Edits to a minibinder against an Amycolatopsis acetyltransferase

The target is an acetyltransferase from Amycolatopsis, possibly one domain of it: MRIVGAYELDDDPARVDLDVVWKHLSTGVYWGKWRDRELVEKVFRNAWRVVGAYETSTGRLVGFARAFSDTIGSAYLADVFVVDEARGAGLGKELVREMIDNGPGAEFRWMLHTADAHGLYRQFGFGDPPEGQYMERGRANGQC

The starting binder has the sequence: HPADDYDNEQYIANLRQMMEQFRLELEAARENGDEDDPEVRSFIRFLEEQLRENEEALRAAEAR

Computed backbone of the complex, before any changes:
Amino acid sequence: MRIVGAYELDDDPARVDLDVVWKHLSTGVYWGKWRDRELVEKVFRNAWRVVGAYETSTGRLVGFARAFSDTIGSAYLADVFVVDEARGAGLGKELVREMIDNGPGAEFRWMLHTADAHGLYRQFGFGDPPEGQYMERGRANGQC
Amino acid sequence: HPADDYDNEQYIANLRQMMEQFRLELEAARENGDEDDPEVRSFIRFLEEQLRENEEALRAAEAR
């Protein structure tokens, strides 16, 4: 547990209000449209780690991050969000810091997929995948 | 090397759980995602890549 301004970060999964997580993932994020409540509960239950951000005055969950891992050297960051009323306090950055730098995976390789938060994650050392090790056969190009 | 300091059976179990999380997301995205959205296509590709990598890791671990 760590205090950040008016908020508390805690990796205890028992504190997570899954109704808040479900509401945000099902209505607030683009990639959540295809998940149902049962899937969200299953991936939460099987997570390697979660970090919640809680308003200290109310105990209300206002931010969340989830990770899964092979526990040896690789981890994946998923479902990072901060609710609208808690934005502007740098809480998204602190959730990522608590998960990546301030936890048991600090020495791991971390991976994620993001549509629009590249600038945030570059502050934590994320970049393009290593050159030369990844190969794929692409589709015919029709996007110019 | 960190791989030499771990319980291989637990590692295999963790890999299988991780792969199941990717597989569930991939199935849902394929069935319900908007195929015309480049972000949905990008996410599907990412999930496929991760499953491929983890399948290789799993096979290597099972051979030990």
């Amino acid at each position: 547990m760590r205090i950040v301004g008016a908020y508390e970060l805690d990796d205890d999964p028992a504190r997570v209000d899954l109704d808040v997580v479900w509401k945000h993932l099902s209505t607030g994020v683009y990639w959540g449209k295809w998940r149902d409540r049962e899937l969200v509960e299953k991936v939460f239950r099987n997570a390697w780690r979660v970090v919640g951000a809680y308003e200290t005055s109310t105990g209300r969950l206002v931010g969340f991050a989830r990770a899964f891992s092979d526990t040896i050297g690789s981890a994946y960051l998923a479902d990072v969000f901060v609710v609208d009323e808690a934005r502007g306090a740098g809480l998204g950055k602190e959730l990522v810091r608590e998960m990546i730098d301030n936890g048991p995976g600090a020495e791991f390789r971390w991976m994620l997929h993001t549509a629009d938060a590249h600038g945030l994650y570059r502050q934590f050392g994320f970049g393009d995948p290593p050159e030369g090790q990844y190969m794929e056969r692409g589709r015919a190009n029709g996007q110019c | 090397h960190p791989a030499d300091d771990y319980d291989n059976e637990q590692y295999i179990a963790n890999l299988r759980q991780m792969m199941e999380q990717f597989r569930l997301e991939l199935e849902a995205a394929r069935e319900n995602g908007d195929e015309d959205d480049p972000e949905v296509r990008s996410f599907i590709r990412f999930l496929e890549e991760q499953l491929r990598e983890n399948e290789e890791a799993l096979r290597a671990a099972e051979a030990r």

All structures here are predicted, and every binding outcome is computed from them rather than measured.

The first variant makes two edits to the starting design, Y11Q and E25L. Binder Y11 rests against target D70 and I72, and E25 forms a salt bridge with target R35. The pair is predicted to hurt binding. The model cannot place this variant reliably. Losing either the aromatic ring or the charge pair could be responsible.

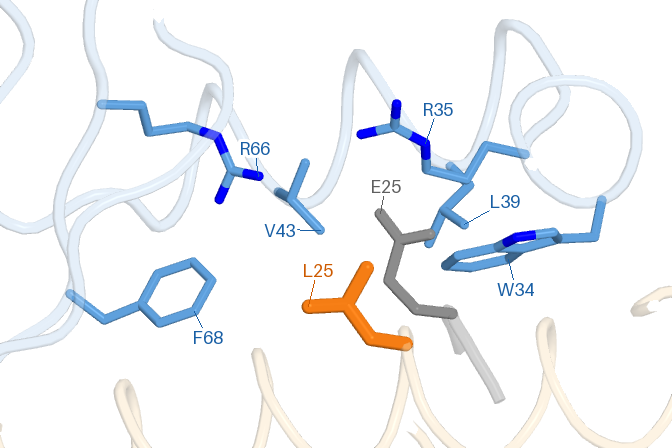
E25L near target W34, R35 and L39, with the old side chain in gray, the new one in orange and target residues in blue. Only one of the repeated predictions is pictured each time, with dashes for its possible hydrogen bonds; the text counts only contacts that most of the models share.

Consider E39F with E49T. In the second helix, E39 lies against target Y30 and A115, and E49 against target Y134. Relative to the baseline, still the starting design, predicted affinity is lowered. No dependable pose emerges, so contacts cannot explain the result.

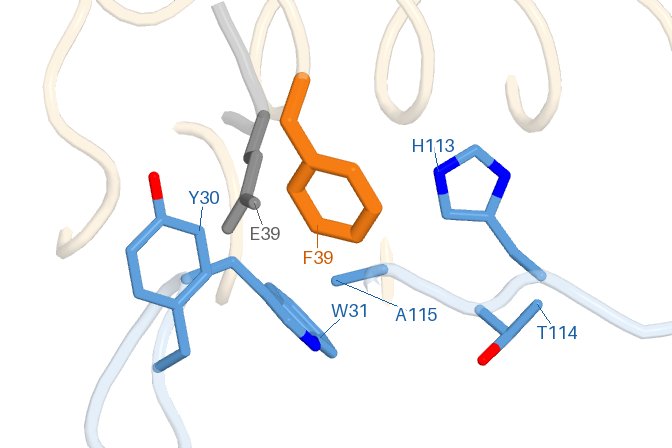
E39F near target Y30, W31, H113 and A115.

N14F and A29G both alter the first helix, where N14 touches target D70 and hydrogen-bonds to target T71, and A29 meets target W34. The model expects binding to fall sharply. The binding mode becomes uncertain. Phenylalanine may be too bulky beside the target loop, while glycine gives up a methyl group and tends to destabilize helices.

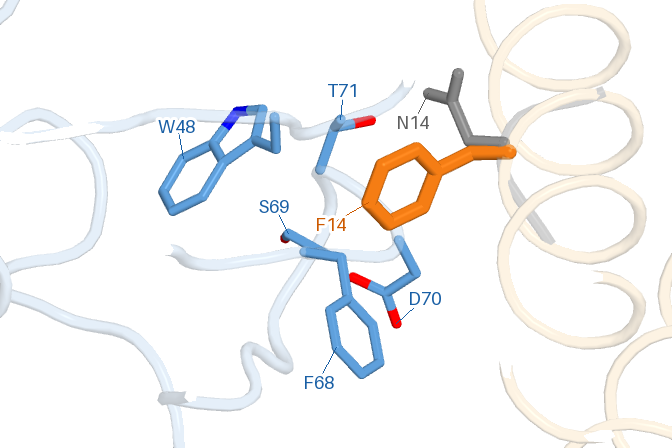
N14F, laid onto the baseline pose, near target S69, D70 and T71.

Next come E20Q and E25D. E20 only grazes target K42, whereas E25 pairs with target R35. Together the edits are predicted to hurt binding badly. Again there is no trustworthy pose. Aspartate keeps the charge but is one carbon shorter, so reach may matter at position 25, although E20Q could also contribute.

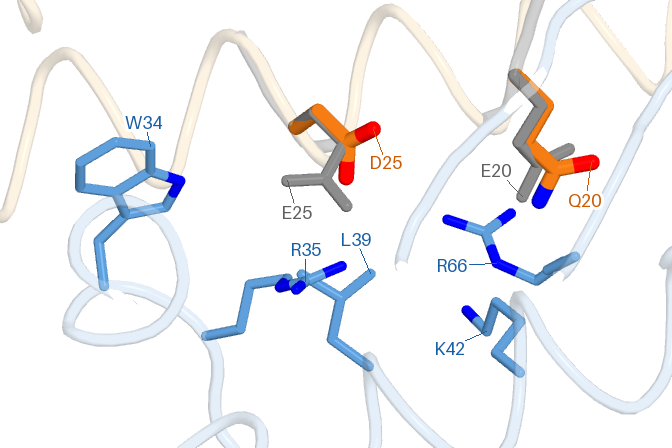
E25D and E20Q, laid onto the baseline pose, near target R35, L39 and K42.

Consider E39H alone, replacing the glutamate that lies against target Y30 and A115. Predicted affinity is raised, and this variant becomes the baseline. H39 keeps both neighbors, and binder V40 gains contact with target W34. A compact, polar, largely uncharged ring may suit this aromatic edge better than a carboxylate.

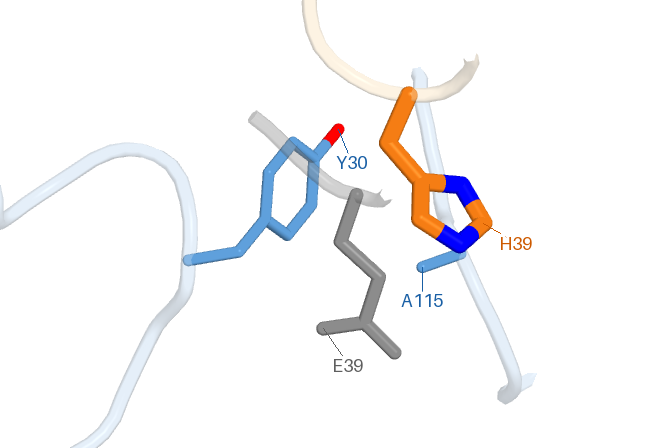
E39H beside target Y30 and A115.

Q17S and E35P replace a glutamine hydrogen-bonded to the backbone of target N46 and a loop glutamate salt-bridged to target R139. The model expects binding to hold, and the baseline stays. Both new residues merely brush their former partners. Binder V40 picks up target Y30, while F43 loses its backbone hydrogen bond to target H113. Neither original side-chain interaction appears essential.

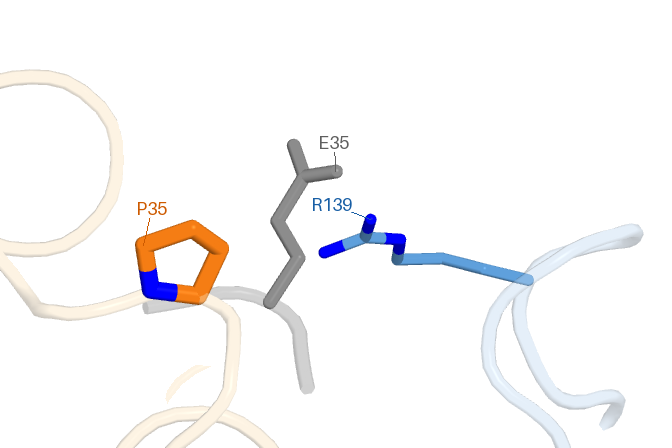
E35P beside target R139.

F43Y and Q50H lie in the second helix. F43 sits against target W34 and H113, and Q50 makes only slight contact with target M111 in the baseline. The pair is predicted to help binding and is carried forward. Y43 keeps both neighbors, adds target W31 and makes the backbone hydrogen bond to H113. H50 nestles against target Y76 and M111 and hydrogen-bonds to Y76, while binder V40 leaves W34. Rings with polar groups plausibly suit this partly polar, aromatic surface, but the credit cannot be divided.

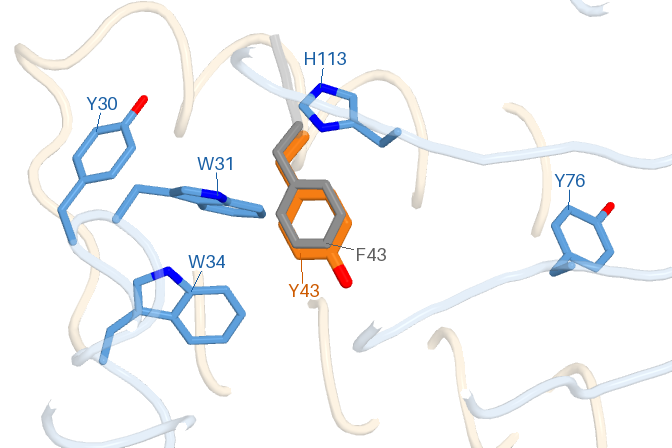
F43Y among target Y30, W31, W34, Y76 and H113.

Consider L24V, which shortens a side chain resting on target L39 and K42. Predicted affinity is neither raised nor lowered appreciably, and the edit is not kept. Valine reaches the same residues, and binder E20 gains a salt bridge to K42. A smaller nonpolar group seems sufficient here.

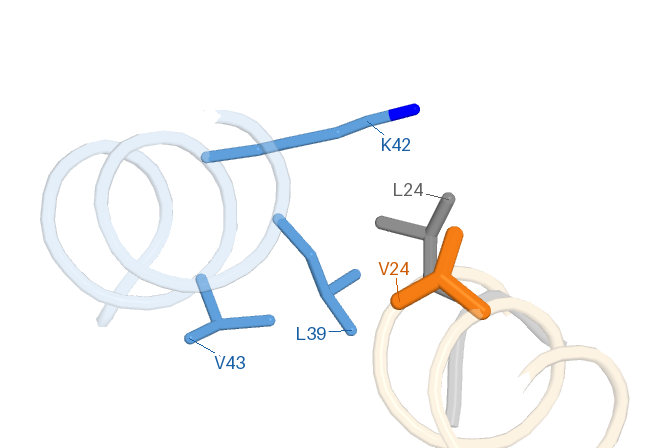
L24V beside target L39, K42 and V43.

The next variant combines Q21T and E31K. Q21 lies against target V43 and F68 and hydrogen-bonds to target R66 and the backbone of V43 and N46; E31 has no persistent partner on the target. The model expects binding to rise, and both edits join the baseline. T21 keeps the nonpolar contacts without the hydrogen bonds, and K31 also stays clear of the target. Threonine may fit more economically, or the charge reversal may help indirectly; the contacts do not settle it.

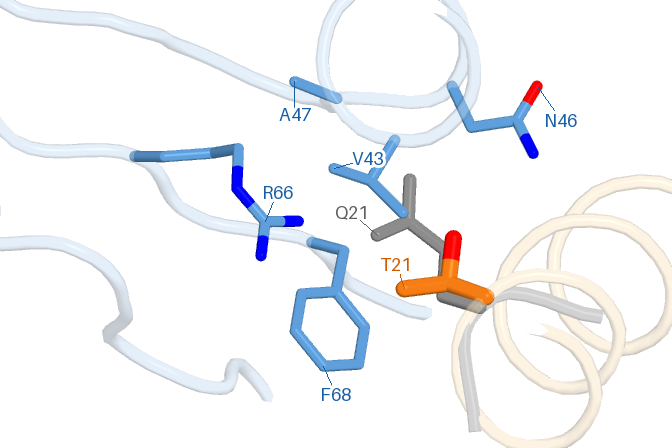
Q21T near target V43, N46, R66 and F68.

M18N and E35W replace a methionine spanning target F68, S69, D70 and Y76 and the glutamate paired with target R139. They are predicted to hurt binding severely. N18 makes only a hydrogen bond to the S69 backbone, and W35 leans on R139 without a salt bridge. Binder Y6 and N14 lose contacts with the target's D70 to I72 loop, despite gains further along the helix. Since E35P was tolerated, lost nonpolar packing at position 18 is the likelier cause.

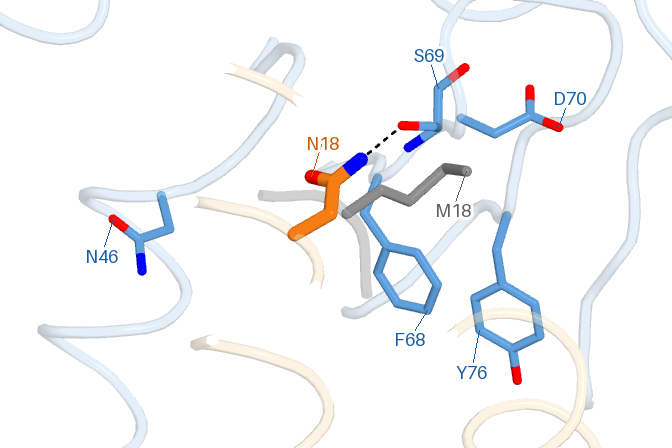
M18N near target F68, S69, D70 and Y76.

Consider H39F with F46I. H39 contacts target Y30 and A115, while F46 lies against target Y76, L112 and H113. Predicted affinity is greatly lowered. F39 leaves Y30 for target W31, W34, H113 and T114, keeping A115. I46 scarcely reaches H113, and binder M18 loses Y76. A short, branched side chain probably cannot fill the space of the ring at 46, though F39 may also disturb the fit.

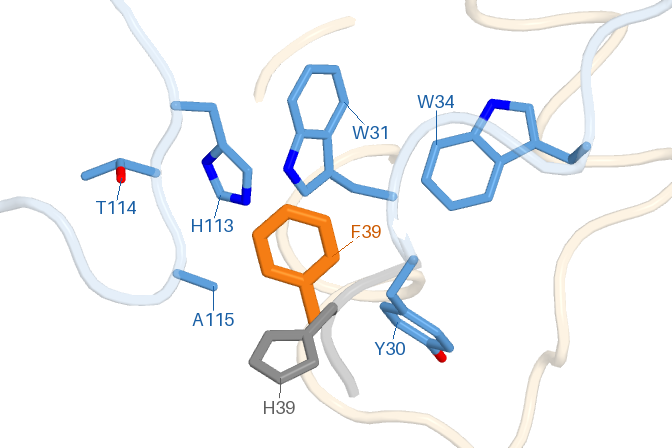
H39F among target Y30, W31, W34, H113 and A115.

A28N and N32H change two residues that touch target W34 at the end of the first helix. The model expects binding to hold, so neither is retained. N28 contacts target L39 instead, and H32 stays on W34. Binder E25 gains target V43 but nears the like-charged target D79, and E35 loses packing on target R139. This end of the helix seems to allow some variation.

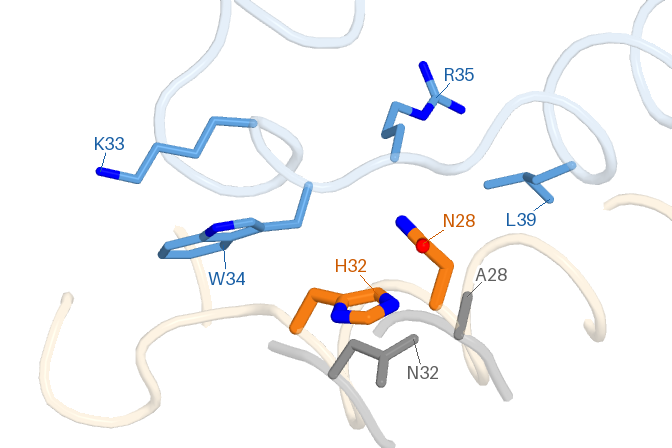
A28N and N32H near target W34, R35 and L39.

N14A and M18V both shorten side chains. N14 hydrogen-bonds to target T71 and the D70 backbone, and M18 spans target F68, S69, D70 and Y76. The pair is predicted to help binding and becomes part of the baseline. A14 touches only D70, and V18 only F68 and S69. Binder Q17 leaves target N46, and A28 loses packing on target W34. Fewer contacts do not explain a gain, but small nonpolar residues may let the helix seat more easily, consistent with the results for variants containing N14F and M18N.

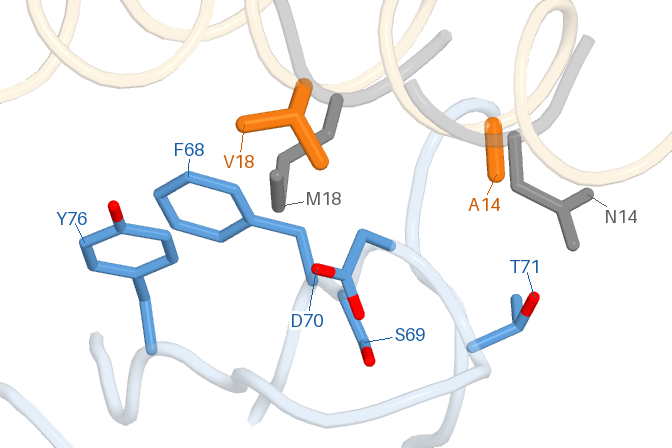
M18V and N14A near target F68, S69, D70 and T71.

Consider F46I again, now with E53Y. F46 rests on target Y76, L112 and H113, and E53 forms a salt bridge with target R109. Predicted affinity is far below the baseline. I46 keeps only H113, and Y53 finds no lasting partner. Binder S42 and Y43 lose their hydrogen bonds to H113, and L15 leaves target D70. A second large loss involving F46I suggests that the phenyl ring supports this part of the interface.

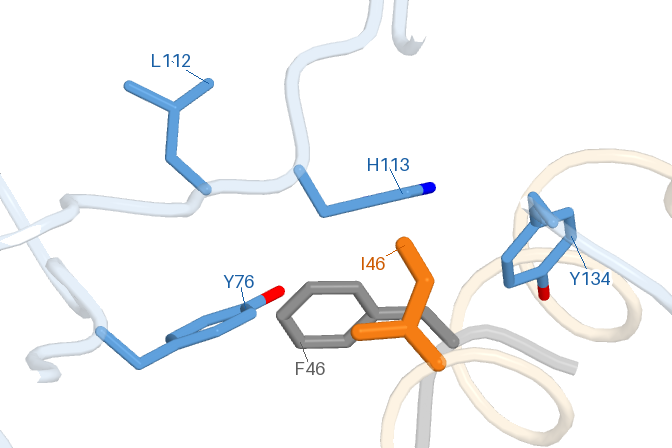
F46I near target Y76, L112 and H113.

A28F and H39M replace an alanine that grazes target W34 and L39 and a histidine now resting on target A115 alone. The model expects binding to fall steeply. F28 presses on W34 and L39, and M39 reaches target W31, H113, T114 and A115. Binder Y43 and F46 also gain contacts, but Y11, A14 and L15 all lose target D70. Added hydrophobic bulk at one end may lever the other end away.

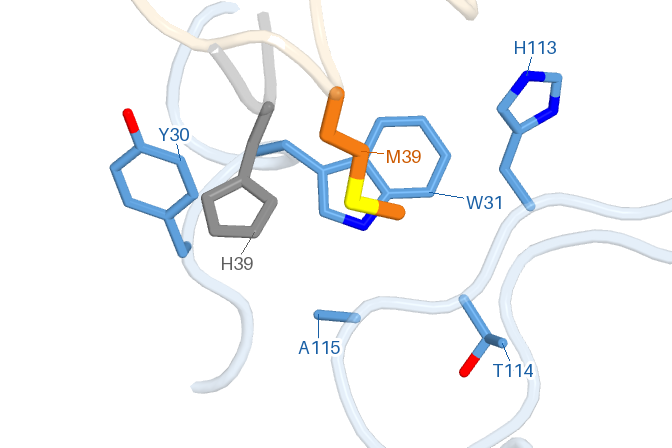
H39M near target W31, H113, T114 and A115.

Y43R alone removes the ring that sits against target W34 and H113, at a residue whose backbone hydrogen-bonds to H113. It is predicted to hurt binding greatly. The binder shifts to a different pose, with R43 against target W48 and hydrogen-bonded to its backbone. Binder F46 leaves target Y76, and R41 loses its salt bridge to target E136. A flexible, charged side chain apparently cannot replace the aromatic anchor.

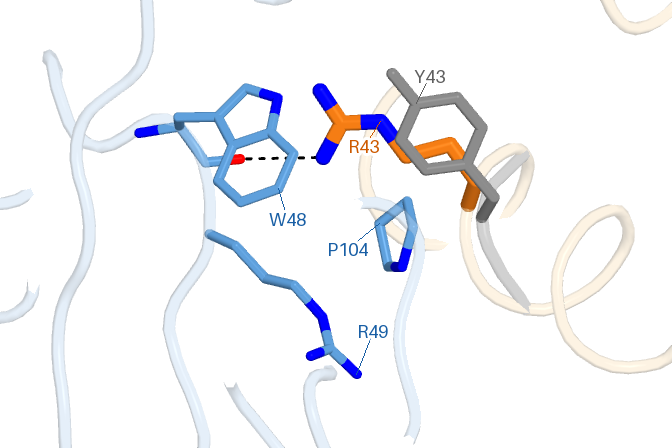
Y43R near target W48, R49 and P104, with the old binder laid onto the new pose.

Consider Q17D with E25Q. Q17 now hardly contacts target N46, while E25 still pairs with target R35. Predicted affinity is much lowered. The model finds no convincing placement. Glutamine preserves the length of glutamate but not its charge, which points again to the R35 salt bridge, although the new charge at 17 may contribute.

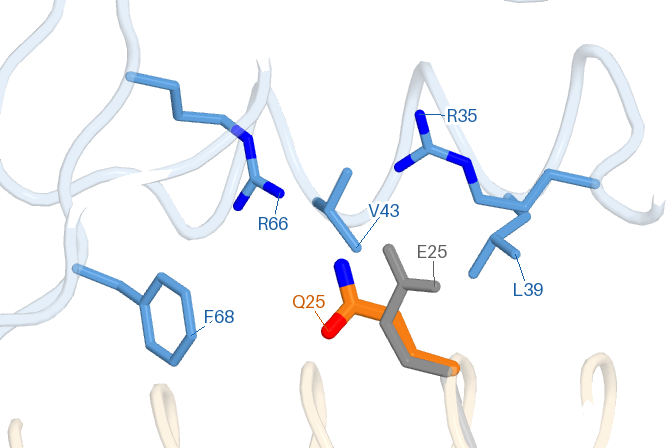
E25Q, laid onto the baseline pose, near target R35, L39 and R66.

N32D and D36F sit around the start of the binder's connecting loop. N32 touches target W34 and hydrogen-bonds to its backbone, and D36 forms a salt bridge with target R139. The model expects binding to drop markedly. The pose is again unresolved. Aspartate cannot donate a side-chain hydrogen bond as asparagine or histidine can, and phenylalanine removes a charge pair; either could matter.

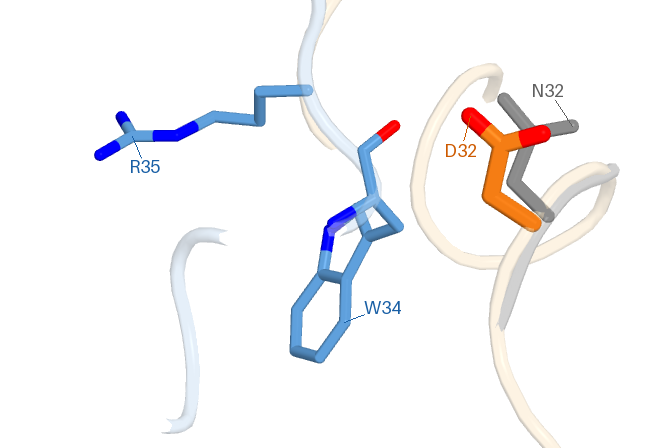
N32D, laid onto the baseline pose, near target W34 and R35.

E53S removes the glutamate paired with target R109. It is predicted to leave binding essentially unchanged and is not adopted. S53 makes no consistent target contact. The salt bridge thus appears dispensable, which makes F46I the likelier source of the loss when it was combined with E53Y.

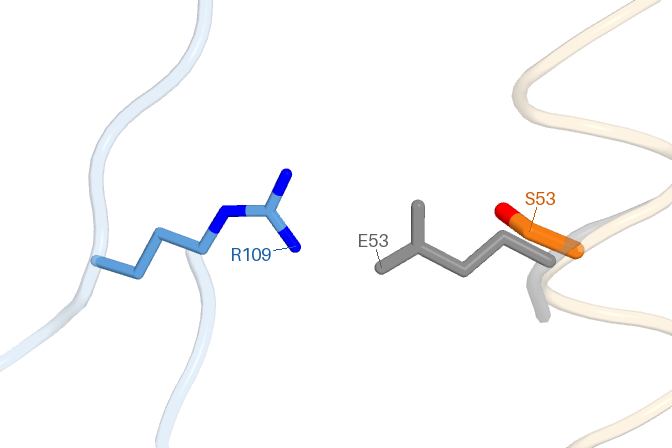
E53S near target R109.

The best design overall carries N14A, M18V, Q21T, E31K, E39H, F43Y and Q50H. It has a confidently modelled interface and is predicted to bind far better than the start. Its sequence is: HPADDYDNEQYIAALRQVMETFRLELEAARKNGDEDDPHVRSYIRFLEEHLRENEEALRAAEAR

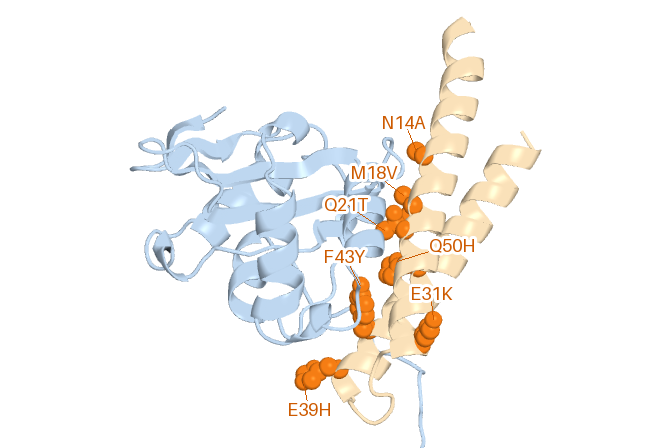
The final complex, with the target in pale blue, the binder in pale orange and side chains that differ from the start as orange spheres.

Against this target, the predictions favor a second helix anchored by rings: tyrosine at binder position 43 against target W34 and H113, and phenylalanine at 46 against target Y76, L112 and H113. Histidine is favored at 39, beside target A115, and, together with Y43, at 50, where it hydrogen-bonds to target Y76.

On the first helix, they favor compact side chains at 14, 18 and 21 (alanine, valine and threonine) facing target V43 and F68 to D70, flanked by the retained aromatics Y11 and F22. Position 24 accepts leucine or valine. Glutamate at 25, paired with target R35, is worth keeping: every variant replacing it fares worse, though each carries a second edit. N32 and D36 are likewise safer retained, whereas the salt bridges from 35 and 53 appear optional.

The predictions disfavor arginine at 43 and, on the evidence of paired edits, isoleucine at 46, asparagine at 18, phenylalanine at 14 or 28, and phenylalanine or methionine at 39. Extra contacts at one site seem to be of little value when the rest of the binder no longer sits well.